The target, an ASCH domain-containing protein from Candidatus Yanofskybacteria (possibly one domain of it): MANKTLILRFCSRDRKNFLEVKRGEKWVETRAAIERYAQIKKGDKLIFVCGRERLSKVVKRVAIHKSIQALFKKYKIKDVMPWVKTLTEVRNAYHSYSGYDAKIKKLGLIAWELK

The starting binder, an antibody Fv numbered sequentially along each chain: VH: DVQLQESGPSLVKPSQTLSLTCSVTGDSISRGLWSWIRKFPGNRLEYMGYVGENDDTEYNPSLKSRISITRDTSKNQYYLDLNSVTTEDTATYYCANDQFDYWGQGTLVTVSA VL: DIVLTQSPATLSVTPGNSVSLSCRASQSIDTQLHWYQQKSHESPRLLIKAASTLLSGIPSRFSGSGSGTDFTLSINSVETEDFGMYFCQQVDLLPFTFGGGTKLEIK

Folding the sequences together gives this model.
């Protein structure tokens, strides 16, 4: 059983999110649970890429949550989005991605614990 | 401007270790992923693996425990060691940077008795 | 491993005509696909990164499109220097596998 390694690329506009992972502030990474992300299991590796910087993290736990509300029953907002304070701001962040509302309703949110 | 150059033997006997060096100028190998790729006769390309920051490595499972990729940041060089070679390891070996926009010229290694 | 299937294996074209080369991935790789040209006795030359981003210095007759599993490299009005091998590479999931290539040759 070979562990998988998936590359997660951040554009320059998202450098803040990359640095939050690097500093350990953001220790839960989330995505809409499309097949590309759902393949990643406990023990798999994520390589975060921003410009010339690379950061490897081993996934310690993975789960799919059926909604944003369900996700934040388990995690504090600061663990997922350290610069955001309210659930309204969280919803606005997820809504800013094209098609994410529909994807989340259909597939849920996958959460990867990085520590 | 970034340049990569492979060096090492062009002929290796079966069961020996193939050892190659990639010398990098115009960029530092201390950051990013630094890769080895090979091209077999018949135009098949195979990604072999990388070495990166904090000596992080990931190897193609097809090479299992035969491969080791290491680096020396003080020399700005990184290295390929492939153990227990057979004639099936005859290929042109390339080094490449993490964005794959710079490649070495390639070095043909023939494995033959 | 992610398998990349390139088609056709060989494409014969008269200079001045346009062509499209196909690369299909065995699973979604988003847009994380590179296209290369490789001529005899040369290293691979990166043409297009991330499915559609043309590298500086590459002629504008080259373009790339696609996302998910289906990708296309297009060459508008093929020139004689364009003949050679073309490879796709996925850069989403290690190992960063390559397609089997398409040979572009003069008709």
């Amino acid at each position: 059983m070979a562990n998988k390694t998936l590359i997660l690329r951040f554009c320059s506009r998202d450098r803040k999110n990359f640095l939050e992972v690097k500093r350990g502030e953001k220790w839960v990474e989330t995505r809409a649970a499309i097949e590309r992300y759902a393949q990643i299991k406990k023990g798999d590796k994520l390589i975060f890429v921003c410009g010339r910087e690379r950061l490897s993290k081993v996934v310690k736990r993975v789960a799919i949550h059926k909604s944003i509300q369900a996700l934040f029953k388990k995690y504090k907002i600061k663990d997922v989005m350290p610069w955001v304070k309210t659930l309204t701001e969280v919803r606005n962040a997820y809504h800013s991605y094209s098609g994410y509302d529909a994807k989340i309703k259909k597939l849920g949110l996958i959460a990867w614990e990085l520590k | 401007d970034v340049q990569l150059q492979e060096s090492g033997p062009s002929l290796v006997k079966p069961s020996q270790t193939l050892s190659l060096t990639c010398s990098v100028t115009g960029d530092s190998i201390s950051r990013g992923l630094w890769s080895w790729i090979r091209k077999f006769p018949g135009n098949r390309l195979e990604y072999m693996g990388y070495v990166g920051e904090n000596d992080d490595t990931e190897y193609n499972p097809s090479l299992k425990s035969r491969i080791s990729i290491t680096r020396d940041t003080s020399k700005n060089q990184y290295y390929l060691d492939l153990n227990s070679v057979t004639t099936e390891d005859t290929a042109t070996y390339y080094c490449a940077n993490d964005q794959f926009d710079y490649w070495g010229q390639g070095t043909l290694v023939t494995v033959s008795a | 491993d992610i398998v990349l299937t390139q088609s056709p294996a060989t494409l014969s074209v008269t200079p001045g005509n346009s062509v499209s080369l196909s690369c299909r991935a065995s699973q979604s790789i988003d847009t994380q696909l590179h296209w290369y040209q490789q001529k005899s006795h040369e290293s691979p030359r990166l043409l297009i990164k991330a499915a559609s981003t043309l590298l500086s210095g590459i002629p504008s007759r080259f373009s790339g499109s696609g996302s998910g599993t289906d990708f296309t490299l297009s060459i508008n009005s093929v020139e004689t220097e364009d003949f050679g091998m073309y490879f796709c590479q996925q850069v989403d999931l290690l190992p960063f596998t390559f397609g089997g290539g398409t040979k572009l040759e003069i008709k």

The site was a set of target strands flanked by basic side chains. Light CDR-L3 ran along one strand, with light D92 and L94 making backbone hydrogen bonds to target I7 and T5. Light D30 and D92 formed salt bridges with target R36, on a helix. Heavy D27 paired with target R52, heavy D98 with target R54, and heavy D56 and E58 with target K45.

All structures and effects on binding described here were computed, and none was tested by experiment. Each mutant was compared with its parent, the best design up to that point.

## Mutant 1: heavy Q99D and light S28D

The mutant carrying heavy Q99D and light S28D was predicted to bind more tightly than the parent. In CDR-H3, heavy Q99 had only grazed target G51, R52 and R54, whereas the aspartate formed a salt bridge with R54. In CDR-L1, light 28 went from brushing target R36 to packing against it. Acids plausibly suited these arginine-rich surroundings, though neither change could be credited alone. Both were carried forward.

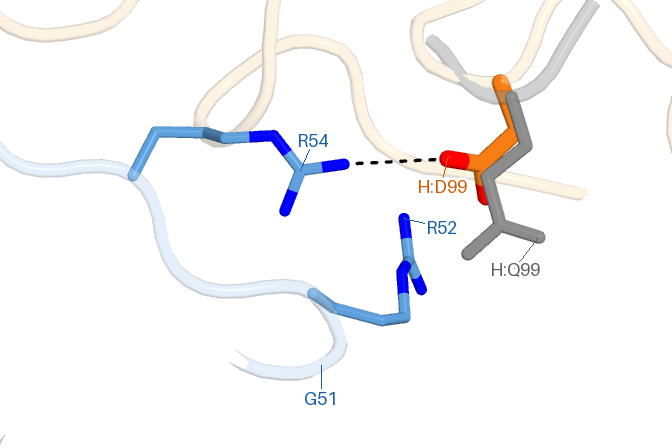
Heavy Q99D near target G51, R52 and R54, with the old side chain gray, the new one orange and target residues blue. Throughout, dashed lines are the polar contacts of just the one model drawn; the text counts only contacts that most of the models share.

## Mutant 2: light D92S

Light D92S was predicted to reduce binding sharply. Serine kept the backbone hydrogen bond to target I7 and still touched target R36, but a neutral hydrogen bond replaced the salt bridge. Light D30 also stopped packing on R36. Aspartate's particular fit there may have mattered, and the parent was retained.

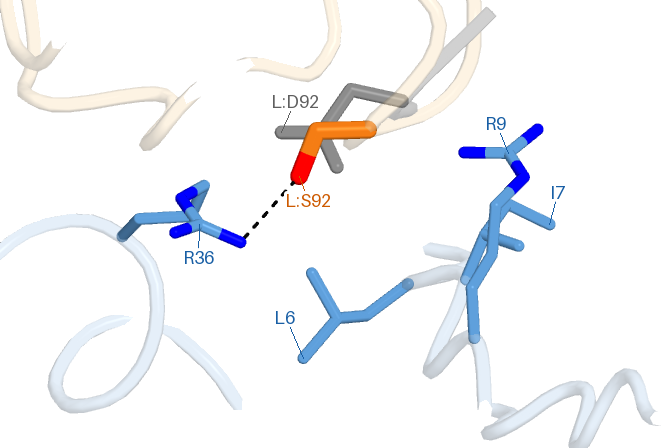
Light D92S with target L6, I7, R9 and R36.

## Mutant 3: light V91I

After light V91I, the modeled binder held the target about as tightly as the parent. Both residues packed on target R9 and hydrogen-bonded to it through their backbone. The extra carbon apparently fitted in CDR-L3 without adding much, and valine stayed.

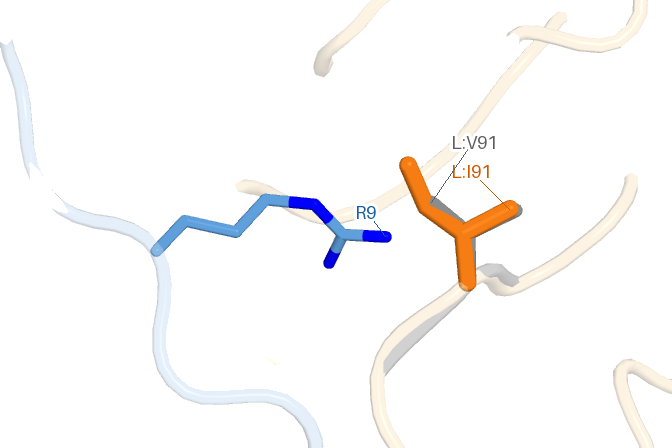
Light V91I beside target R9.

## Mutant 4: light D92P

The computed verdict on light D92P was strongly detrimental. No reliable bound structure emerged, so new contacts could not be read. Proline lacks both an amide hydrogen and a charge, and it constrains the backbone, so it may have disturbed the pairing with target I7 as well as removing the salt bridge to target R36. It was discarded.

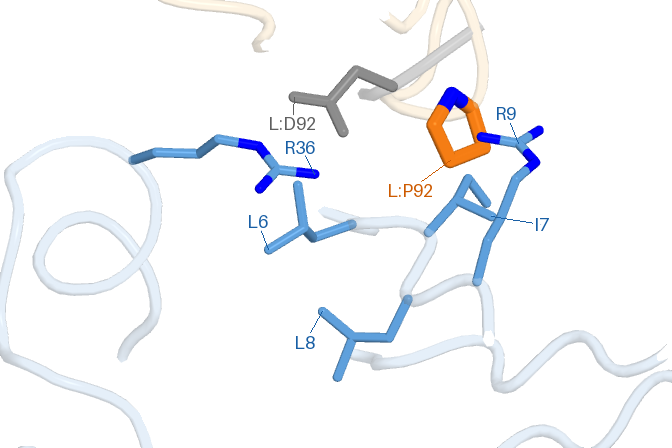
Light D92P laid onto the parent's pose, with target L6, I7, L8, R9 and R36.

## Mutant 5: light D92I

Light D92I was classed as greatly lowering predicted affinity. Isoleucine kept the backbone bond to target I7 and packed on target L6, but gave up the salt bridge to target R36. Light D28 now paired with that arginine instead. Neither gain seemed to replace what aspartate had provided, and the parent stood.

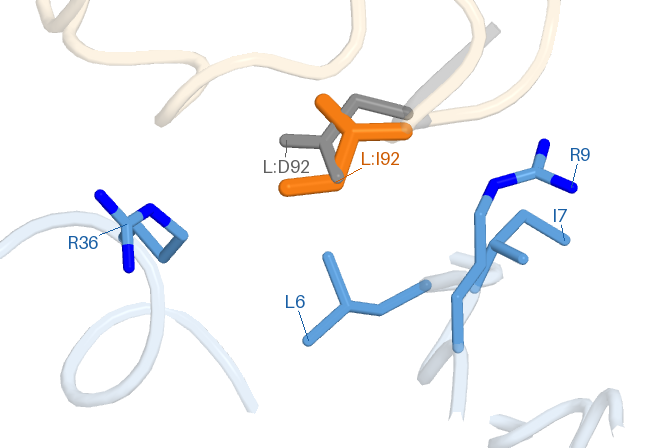
Light D92I with target L6, I7, R9 and R36.

## Mutant 6: heavy D27S and light D92G

Swapping in heavy D27S and light D92G left a much weaker predicted binder. The changes removed the acids that had paired with target R52 and R36, respectively, and the complex could not be modeled with confidence. The other light 92 mutants made D92G a plausible cause, but the share due to heavy D27S, in CDR-H1, remained unknown. Neither was kept.

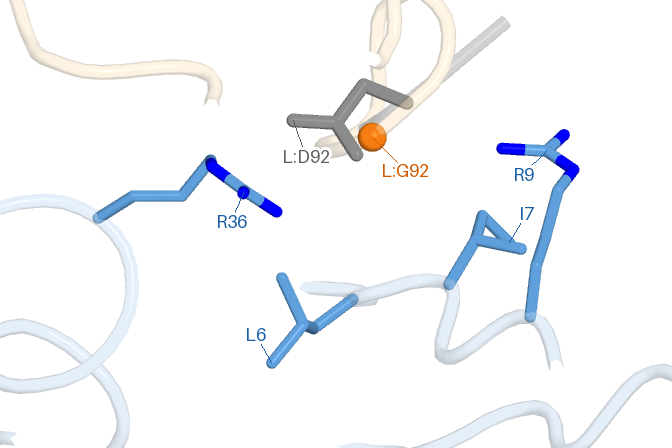
Light D92G with target L6, I7, R9 and R36.

## Mutant 7: light D92E

Light D92E was expected to bind far more loosely than the parent. Yet glutamate preserved both the backbone bond to target I7 and the salt bridge to target R36, and added packing on target L6. These contacts did not explain the loss. Negative charge alone was evidently insufficient, perhaps because aspartate's shorter reach suited the loop's geometry. Aspartate stayed.

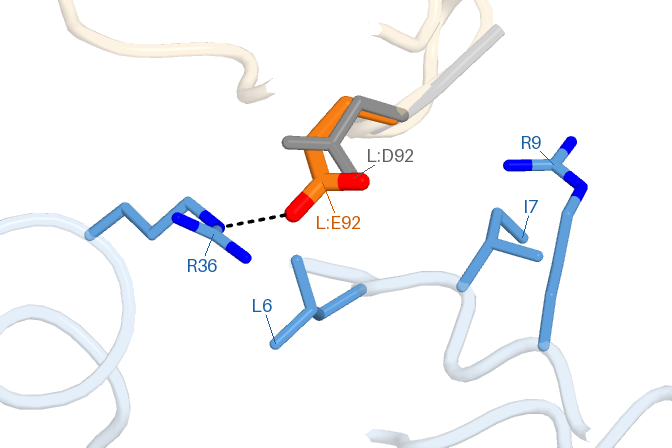
Light D92E with target L6, I7, R9 and R36.

## Mutant 8: light Q27E

For light Q27E, the prediction was a steep drop in binding. This CDR-L1 glutamine had hydrogen-bonded to target Q39, and the mutant gave no dependable pose. Glutamate has a similar shape but cannot donate a hydrogen bond, and it added charge near light D28 and D30. Either could have been responsible, and the change was dropped.

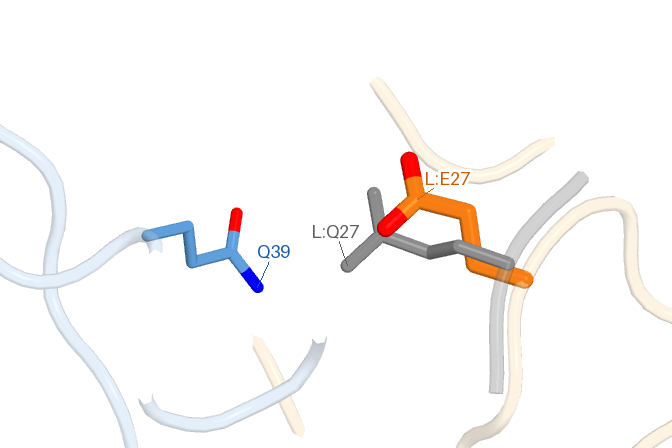
Light Q27E beside target Q39.

## Mutant 9: heavy T57W

With heavy T57W, the binder was expected to hold on more loosely than the parent. Threonine and tryptophan alike made only glancing contact with target K45 from CDR-H2, so the large ring found no surface to cover. Light Q32 lost its packing on target R9, but the local contacts offered no clear explanation. Threonine was retained.

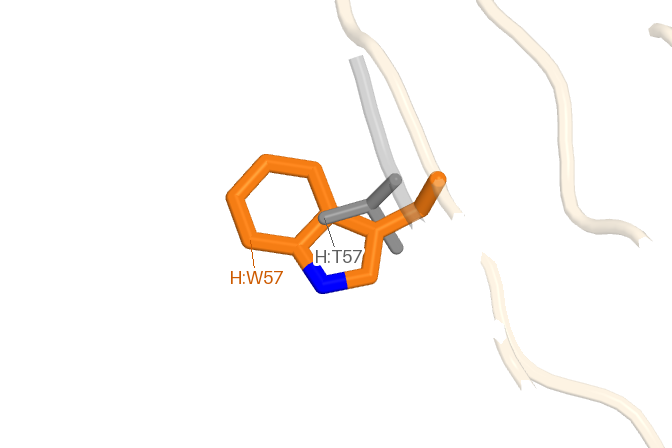
Heavy T57W, with no target residue close enough to be drawn.

## Mutant 10: light V91Y

Light V91Y was judged highly detrimental to predicted binding. Valine had rested against target R9, while the tyrosine mutant could not be placed reliably on the target. Since isoleucine had been tolerated, the position may have had room for a branched aliphatic side chain but not for a phenol ring. The parent stood.

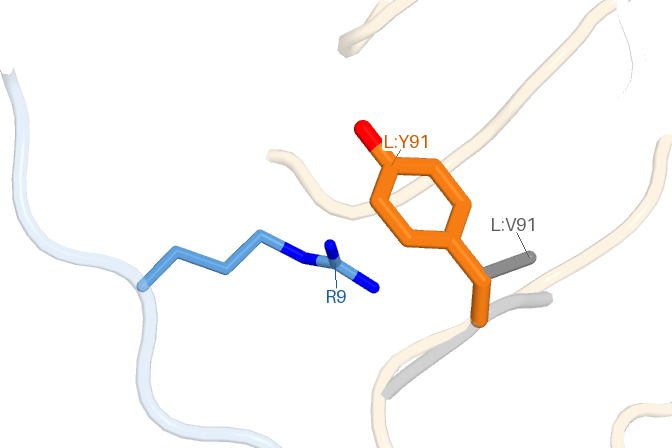
Light V91Y beside target R9.

## Mutant 11: heavy L33W

Heavy L33W was classed as affinity-enhancing in the model. From CDR-H1, leucine had packed only on target R54, whereas tryptophan also reached target I7, I47 and V49. Its broad ring plausibly covered this hydrophobic strand surface well. That apparently outweighed the loss of heavy Y50's contacts with target K45 and I47 and of heavy D56's salt bridge to K45. This mutant became the parent.

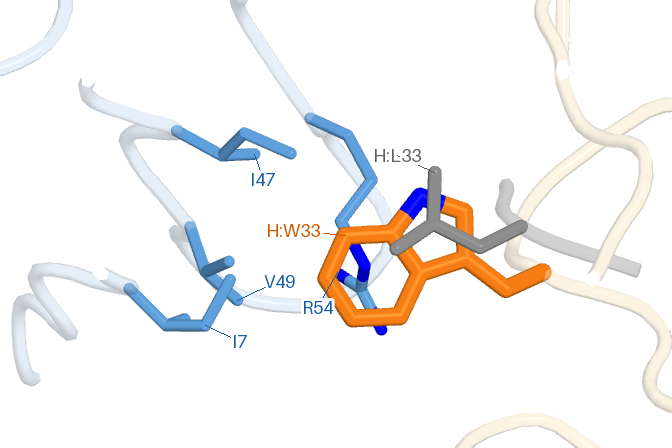
Heavy L33W with target I7, I47, V49 and R54.

## Mutant 12: heavy W33F and light D28S

Introducing heavy W33F and light D28S gave a weaker binder in the prediction. Phenylalanine still packed on target I47 and R54 but no longer reached I7 or V49, and the restored serine only skimmed target R36. Heavy D56 regained its salt bridge to target K45. The smaller ring, the missing acid or both could have caused the decline, and neither change was kept.

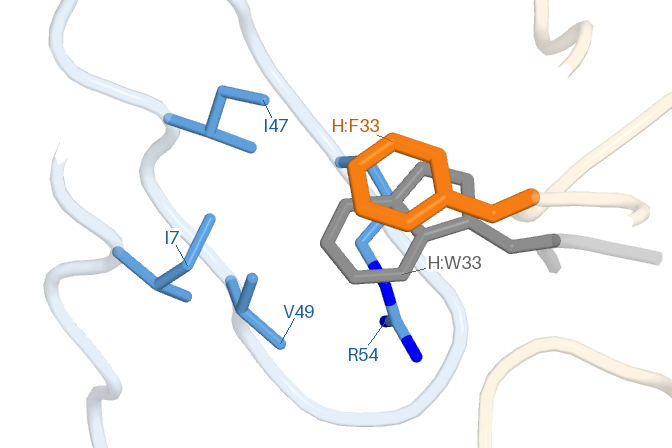
Heavy W33F with target I7, I47, V49 and R54.

## Mutant 13: light L93F

Light L93F was predicted to tighten binding relative to the parent. In CDR-L3, leucine had packed on target T5 and L6. Phenylalanine kept L6, left T5 and reached target K4, Q39 and I40. The larger ring seemed to fill the space between strand and helix, although heavy R31 lost its packing on target R52. The change was carried forward.

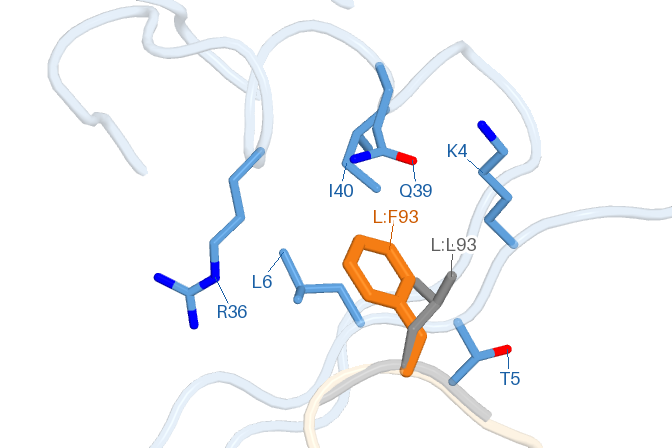
Light L93F with target K4, T5, L6, R36, Q39 and I40.

## Mutant 14: heavy E58Y

Heavy E58Y made no appreciable difference to predicted binding. This CDR-H2 glutamate had packed on target K45 and formed a salt bridge with it, while tyrosine made no lasting target contact. The ion pair may have been worth little, as is common when water competes for both charges. Glutamate stayed.

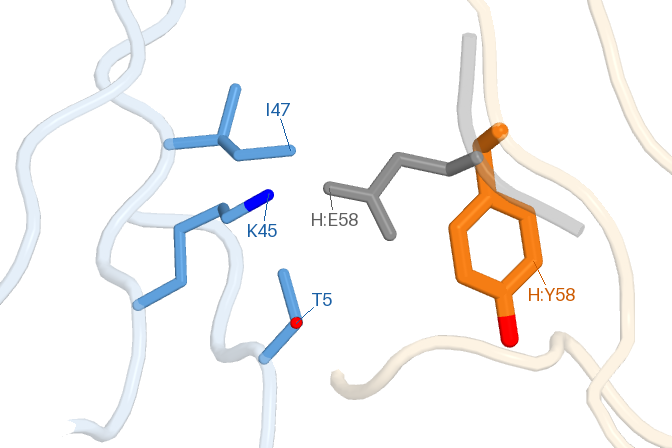
Heavy E58Y with target T5, K45 and I47.

## Mutant 15: light D92K

After light D92K, the modeled binder held the target more loosely than the parent. Lysine kept the backbone pairing with target I7, added a hydrogen bond to that backbone and packed on target L6 and R36. The salt bridge to R36 passed to light D28, and light F93 lost contact with target K4 and I40. Despite the reversed charge, the loss was milder than for other changes here, albeit against a different parent, which again suggested that more than charge was involved. The change was rejected.

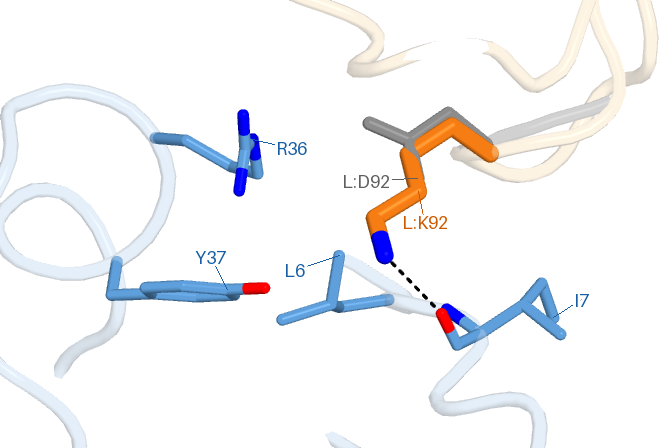
Light D92K with target L6, I7, R36 and Y37.

## The resulting design

The best design was mutant 13, carrying heavy L33W and Q99D with light S28D and L93F: VH: DVQLQESGPSLVKPSQTLSLTCSVTGDSISRGWWSWIRKFPGNRLEYMGYVGENDDTEYNPSLKSRISITRDTSKNQYYLDLNSVTTEDTATYYCANDDFDYWGQGTLVTVSA VL: DIVLTQSPATLSVTPGNSVSLSCRASQDIDTQLHWYQQKSHESPRLLIKAASTLLSGIPSRFSGSGSGTDFTLSINSVETEDFGMYFCQQVDFLPFTFGGGTKLEIK

Its interface was modeled with confidence, and its predicted binding was far better than that of the starting binder.

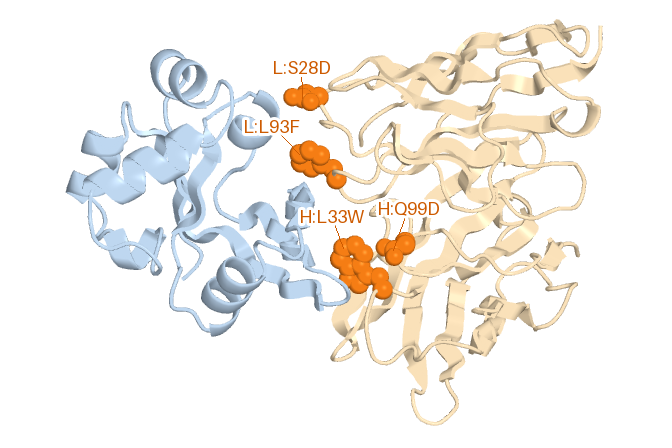
The whole final complex, with the target pale blue, the binder pale orange and side chains that differ from the start as orange spheres.

## What the target wanted

The predictions favored a CDR-L3 paired by its backbone with target T5 and I7, with aspartate at light 92 facing target R36. No replacement tried there matched it, even glutamate. They also favored aromatic rings where hydrophobic surface lay within reach: tryptophan at heavy 33 over target I7, I47 and V49, and phenylalanine at light 93 against target L6 and I40. Light 91 suited valine or isoleucine against target R9.

Acids lined the basic rim, with heavy D27 and D98 pairing with target R52 and R54, and light D28 lying against target R36. Heavy D99 and light D28 were favored only as a pair, and D99's salt bridge was absent from the final model. Heavy E58's bridge to target K45 appeared dispensable. The predictions argued against adding charge or bulk indiscriminately, in particular glutamate at light 27, tyrosine at light 91 and tryptophan at heavy 57.